Target, an RNA-binding protein from Eubacteriales (possibly a single domain of it): MKHEFYLKTDFIKLGQLLKAAGITDSGALAKEWIRQGSVTVGGQEETRPGRKIYPGDIIFVDGQEMEEIYVFKGTETEVFSEL

Starting binder, a nanobody of 119 residues: QVKLQESGGGLVQPGESLTLSCAVSVRDFSAYRMGWYRQAPGKQREMVASINGNGRTKYLDSVKGRFTVSRDNTKNTVKLQMNSLKPEDTAIYYCNALKPVPLGYIFYWGQGTQVTVSS

Computed backbone of the complex, before any changes:
């Protein structure tokens, strides 16, 4: 499952990203999955929930199903066709 | 898991109408801003219409007055009524869901439905 996340800030921490993208409902579960090695960033295993994620990064999560998060720069709510 | 399924595409003559539908599998549908995008071969994807949770709409200038987007928050559906179709409306039409989240926005896309208006 591919997700597109448009980041309003310069970065988001990996644990925050998994929760915000709906991969998990719980920040504690997100941290557990990361620390157990279920997550890669740019093809490399990442075990630190505080890893900074920037526009251009691609995250893979091996949870219940394989999920991908593509991170892009987002600056305005109107960028997404909002009135 | 968010899933979007479009339906209602087909082949029509200029001047005819089609209604596209998008079934959305989510728990908090009213929190999502919904939209219709289209992409013709060799062209960039463009926004056609959007509708936020409170019913406010926005349209591409070239479809204003011909297309109407609506949503049913009890059935988790979004519809695009396309009237007075023209050959330039030929494209794959995608349903899209956008949700504001902490520090950003998350976008979900459907698989698309083909609309062909014969010349």
């Amino acid at each position: 499952m591919k997700h597109e996340f448009y980041l309003k800030t310069d970065f988001i921490k990996l644990g925050q990203l998994l929760k915000a993208a709906g991969i998990t409902d719980s920040g504690a579960l997100a941290k557990e999955w990361i620390r157990q090695g279920s997550v890669t960033v740019g093809g490399q295993e990442e075990t630190r929930p505080g890893r900074k994620i920037y526009p251009g990064d691609i995250i893979f999560v091996d949870g219940q199903e394989m999920e991908e998060i593509y991170v892009f720069k987002g600056t305005e709510t109107e960028v997404f066709s909002e009135l | 898991q968010v899933k979007l399924q479009e339906s209602g595409g087909g082949l029509v003559q200029p001047g005819e109408s089609l209604t596209l539908s998008c079934a959305v599998s989510v728990r908090d549908f009213s929190a999502y801003r919904m939209g219709w995008y289209r992409q013709a071969p060799g062209k960039q994807r463009e926004m056609v219409a959007s509708i936020n949770g409170n019913g406010r709409t926005k349209y591409l200038d070239s479809v204003k007055g011909r297309f109407t987007v609506s949503r049913d928050n009890t059935k988790n559906t979004v519809k695009l009524q396309m009237n007075s179709l023209k050959p330039e409306d030929t494209a794959i039409y995608y349903c899209n869901a956008l949700k504001p989240v902490p520090l950003g926005y998350i976008f979900y896309w459907g698989q698309g439905t083909q609309v062909t208006v014969s010349s």

The site spans the target's N-terminal strand, the helical surface around Ala20 and Ala21, and a C-terminal helix bearing Phe80 and Glu82. The binder engages it mainly through CDR3, where Phe107, Tyr105 and Leu103 form backbone hydrogen bonds with target Glu4, Tyr6 and Lys8, respectively. Residues are numbered sequentially along each chain, without an antibody numbering scheme.

All structures and outcomes here come from computation, not experiment. Each round tests a replacement against the parent sequence, the best design up to that point.

## Round 1: T57R

T57R scores level with the parent sequence, which is kept. Neither threonine nor arginine makes a lasting target contact from this CDR2 position, so the added positive charge apparently finds no partner.

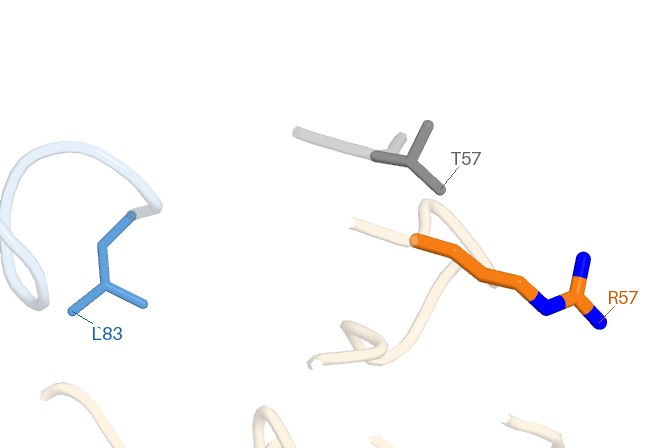
T57R near target Leu83, with the old side chain in gray, the new one in orange and target residues in blue. Only one of the repeated predictions is pictured each time, with dashes for its possible hydrogen bonds; the text goes by what most predictions agree on, which may be fewer bonds.

## Round 2: I106V

In CDR3, I106V is predicted to be harmless, but brings no gain and is not adopted. Isoleucine rests against target Phe5 and Ala21, while valine, one carbon smaller, keeps only Phe5. The Ala21 contact seems dispensable here.

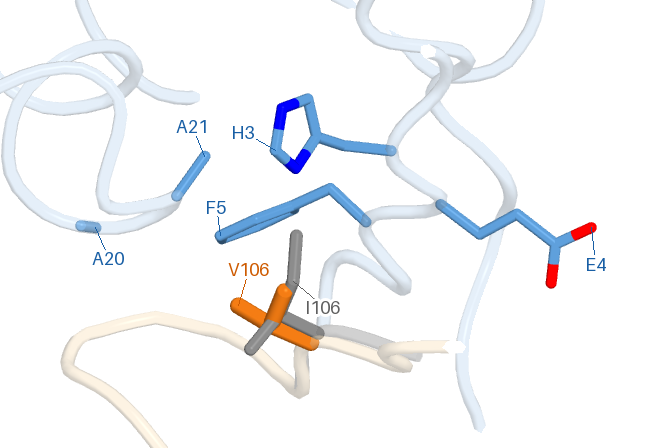
I106V with target Phe5, Ala20 and Ala21.

## Round 3: Y105F

Y105F scores about the same as the parent sequence, so tyrosine stays. This CDR3 residue keeps its backbone hydrogen bond to target Tyr6, while its ring trades Lys8 and Phe80 for Tyr6, Gly74, Thr75, Glu76 and Val79. The hydroxyl appears optional in this setting.

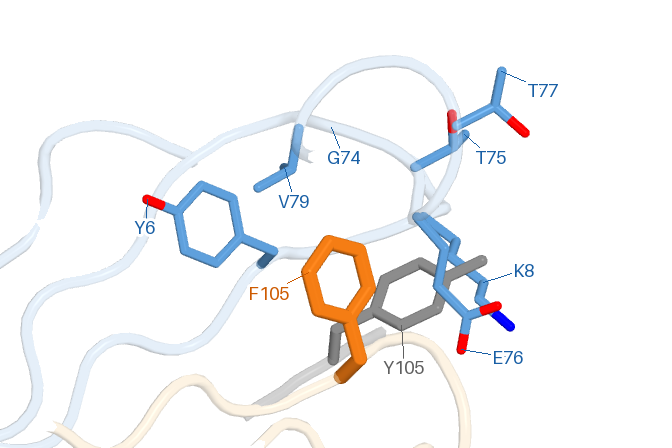
Y105F among target Tyr6, Lys8, Glu76 and Val79.

## Round 4: R56S

R56S makes no appreciable difference to the prediction and is set aside. Neither side chain at this CDR2 position engages the target consistently. Elsewhere, binder Met47 gains a contact with target Leu83, without evident benefit.

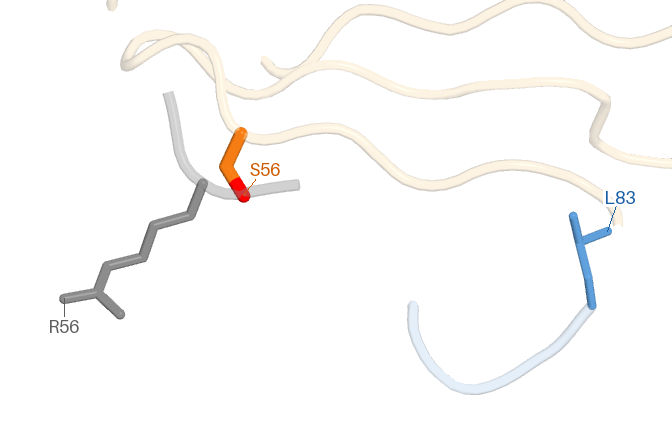
R56S and target Leu83.

## Round 5: P100L

P100L scores above the parent sequence and is carried forward. Proline at this CDR3 position has no stable target contact, whereas leucine reaches Phe80 and Leu83. Covering these nonpolar side chains with another, shielding them from water, probably explains the gain. Binder Tyr105 also picks up a contact with target Gly74.

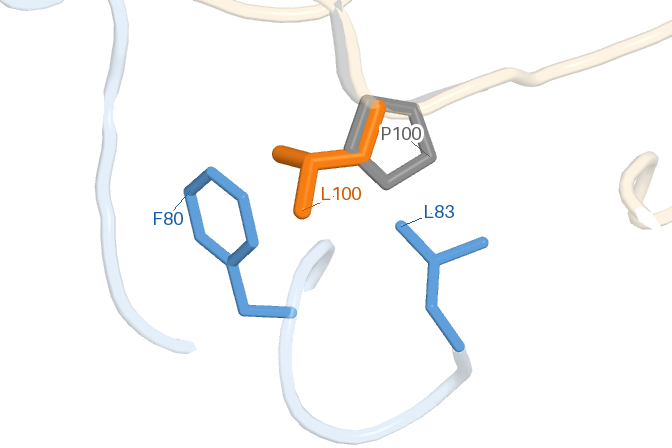
P100L beside target Phe80 and Leu83.

## Round 6: L103Y

The CDR3 replacement L103Y is predicted to be helpful and joins the parent sequence. Both residues touch target Ile12 and form the backbone hydrogen bond with Lys8. Tyrosine gives up Thr9 but extends to Gln16, lying against it and hydrogen bonding to it. A ring with a polar tip seems well matched to this partly nonpolar, partly polar surface.

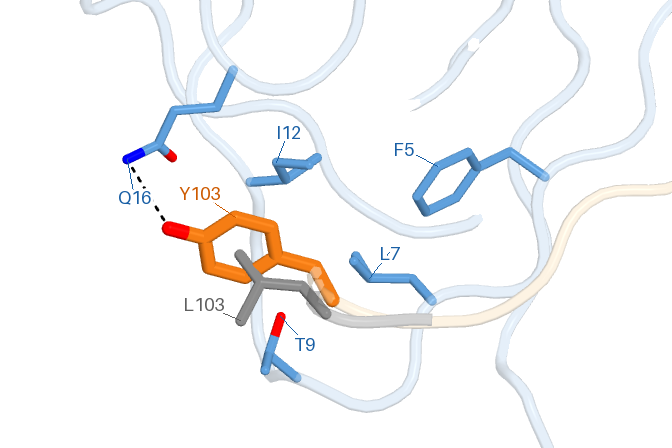
L103Y with target Thr9, Ile12 and Gln16.

## Round 7: Y103P

With Y103P, the design scores far below the parent sequence, and tyrosine is retained. Proline touches target Leu7, Thr9 and Ile12 and keeps the backbone bond to Lys8, but loses Gln16 entirely. Leucine also lacked Gln16, so the size of the drop may additionally reflect proline's restriction of the loop backbone.

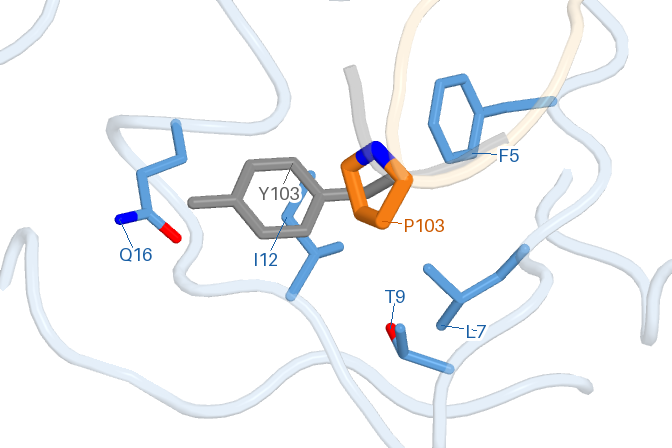
Y103P with target Leu7, Thr9, Ile12 and Gln16.

## Round 8: Y108L

Y108L is predicted to be harmful and is dropped. In the parent sequence, this CDR3 tyrosine touches target His3 and hydrogen bonds to the backbone of Ala21. Leucine keeps His3, but its side chain cannot form hydrogen bonds.

Salt bridges from binder Lys3 to target Glu65 and binder Lys58 to target Glu82 also disappear, as does the contact of binder Leu98 with target Val79. The tyrosine may therefore help steady the wider interface.

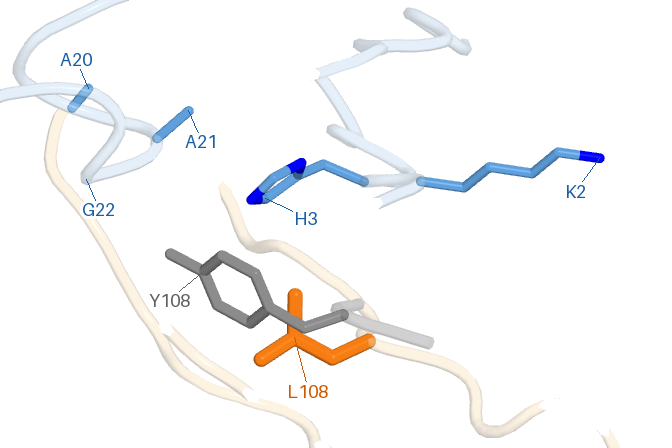
Y108L near target His3 and Ala21.

## Round 9: G104F

G104F scores far below the parent sequence and is discarded. This CDR3 glycine only grazes target Phe5, Tyr6 and Lys8, and with phenylalanine the complex cannot be modelled reliably. Both neighbours of position 104 bond to the target backbone, so there may be no room for a ring, or the loop may need a shape that glycine adopts most easily.

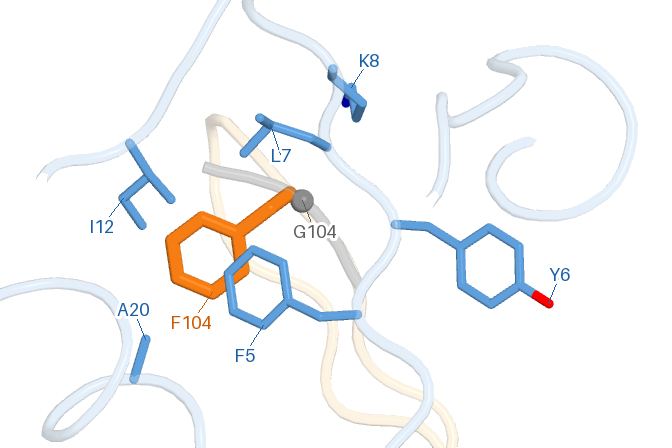
G104F near target Phe5, Tyr6 and Lys8.

## Round 10: R33Y

In CDR1, R33Y is predicted to be harmful, so arginine remains. Arg33 lies against target Glu82 and forms a salt bridge with it, while the uncharged tyrosine touches Leu83 instead. Losing the charge pair is a likely cause, although binder Ile106 and Tyr108 also lose target His3, and Tyr108 loses its bond to Ala21.

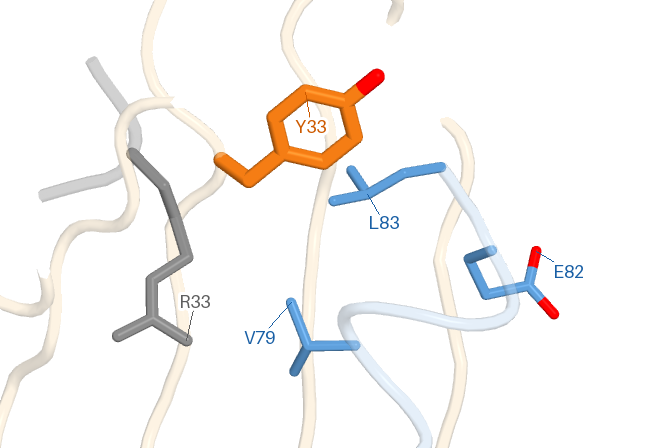
R33Y with target Glu82 and Leu83.

## Round 11: I106L

I106L scores below the parent sequence and is not kept. Isoleucine now contacts target His3, Phe5 and Ala21, and leucine holds only the latter two. The binder shifts on the target, losing the salt bridges from its Lys3 to Glu65 and from its Arg33 and Lys58 to Glu82.

Valine was tolerated in an earlier parent sequence, which suggests that shape matters. Isoleucine and valine both branch at the beta carbon and favor an extended backbone, whereas leucine branches farther out.

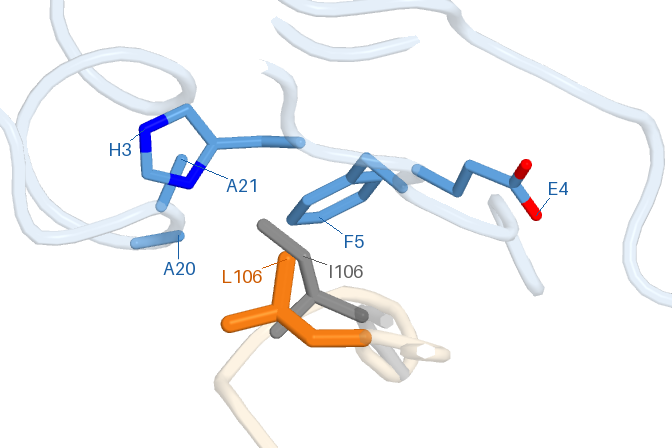
I106L with target His3, Phe5 and Ala21.

## Round 12: K99T

K99T is predicted to be helpful, and the variant becomes the parent sequence. The CDR3 lysine only brushes target Leu83, and threonine makes no persistent target contact. The contacts do not explain the improvement, though an effect on loop conformation is possible.

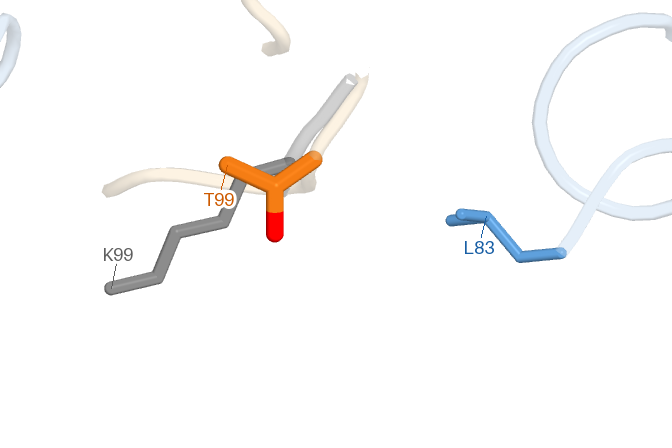
K99T and target Leu83.

## Round 13: R33H

R33H scores below the parent sequence, which stands. Like tyrosine, histidine touches target Leu83 and gives up the salt bridge with Glu82. It is shorter than arginine and mostly neutral at physiological pH, which plausibly makes it a poor partner for that glutamate.

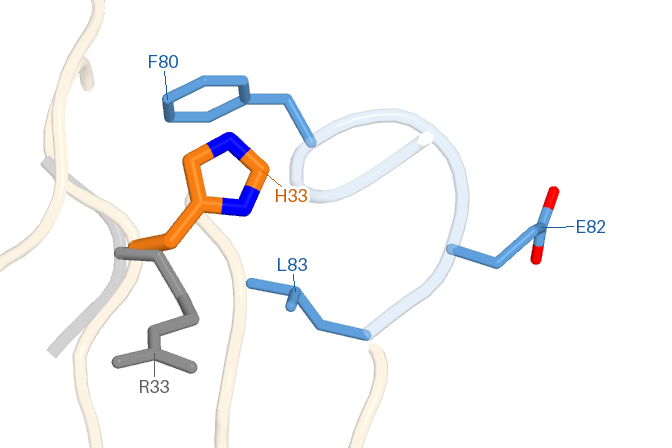
R33H near target Phe80, Glu82 and Leu83.

## Round 14: K58R

The CDR2 replacement K58R is predicted to be neutral and is not taken up. Lysine makes only glancing contact with target Glu82 in the current parent sequence, while arginine forms a salt bridge. Binder Arg33 already pairs with this glutamate, so a second partner may add little.

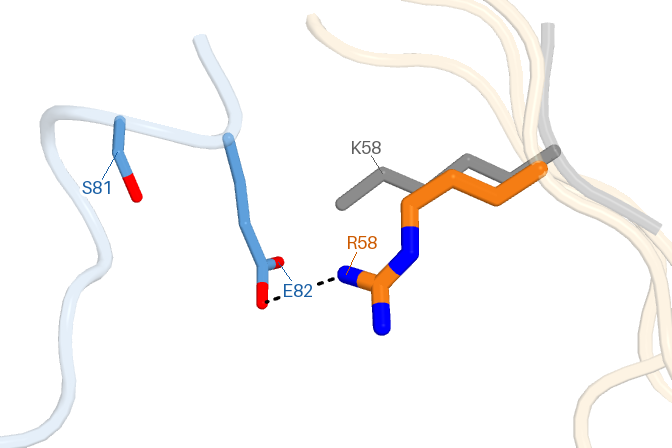
K58R beside target Ser81 and Glu82.

## Round 15: R33Y

R33Y, now tested with Thr99 present, again scores below the parent sequence and is left out. Tyrosine once more exchanges the salt bridge with target Glu82 for contact with Leu83. The repeat supports the inference that charge matters at this position.

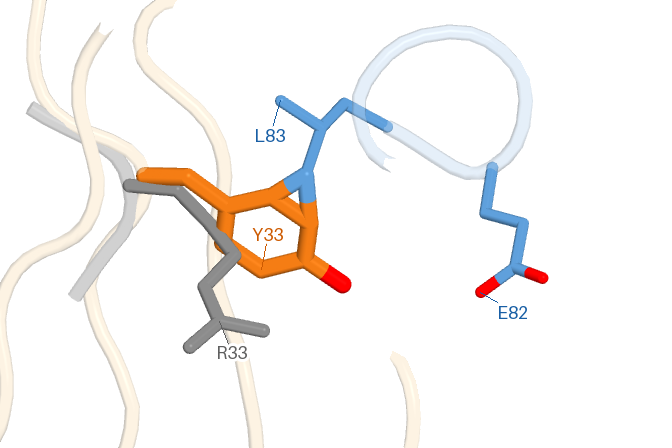
R33Y alongside target Glu82 and Leu83.

## Round 16: N52T

N52T scores on a par with the parent sequence and is not adopted. In CDR2, asparagine skims target Glu82 and Leu83, while threonine settles against Leu83. This peripheral contact seems too minor to matter.

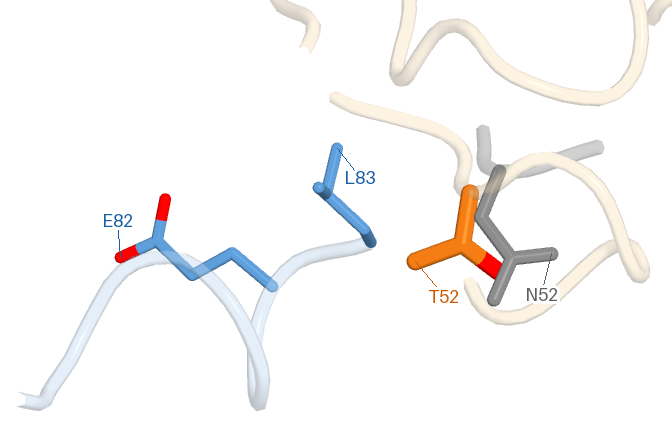
N52T near target Glu82 and Leu83.

## The resulting design

The best design carries K99T+P100L+L103Y, all in CDR3. It scores far above the starting binder, and its interface is predicted with moderate confidence.

Final sequence: QVKLQESGGGLVQPGESLTLSCAVSVRDFSAYRMGWYRQAPGKQREMVASINGNGRTKYLDSVKGRFTVSRDNTKNTVKLQMNSLKPEDTAIYYCNALTLVPYGYIFYWGQGTQVTVSS

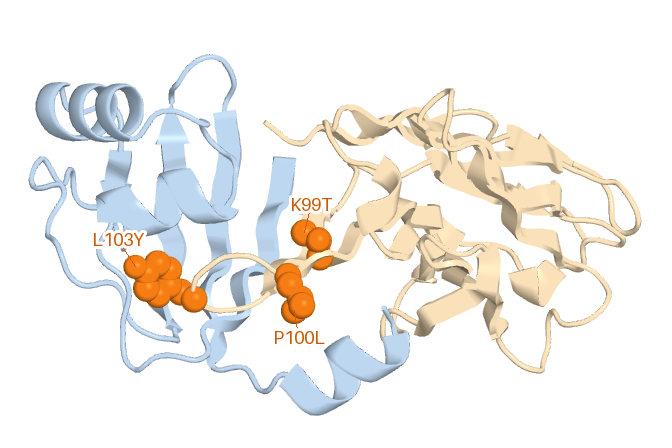
The final complex, with the target in pale blue, the binder in pale orange and the side chains that differ from the start as orange spheres.

## What the target wants

The predictions favor a CDR3 that runs along the target's N-terminal strand, with backbone hydrogen bonds from binder positions 103, 105 and 107 to Lys8, Tyr6 and Glu4. In the final model, framework Trp109 extends this pairing to target Lys2.

On that backbone, they favor nonpolar leucine at 100 against target Phe80 and Leu83, tyrosine at 103 reaching Ile12 and Gln16, and tyrosine at 108 bonding to the Ala21 backbone. Position 104 prefers glycine to a bulky ring, 105 accepts tyrosine or phenylalanine, and 106 suits a beta-branched residue against target Phe5. Threonine outscores lysine at 99, for unclear reasons. Outside CDR3, positively charged Arg33 is the preferred partner for target Glu82, while the CDR2 replacements tested change little.

The predictions argue against proline at 103, phenylalanine at 104, leucine at 106 or 108, and tyrosine or histidine at 33.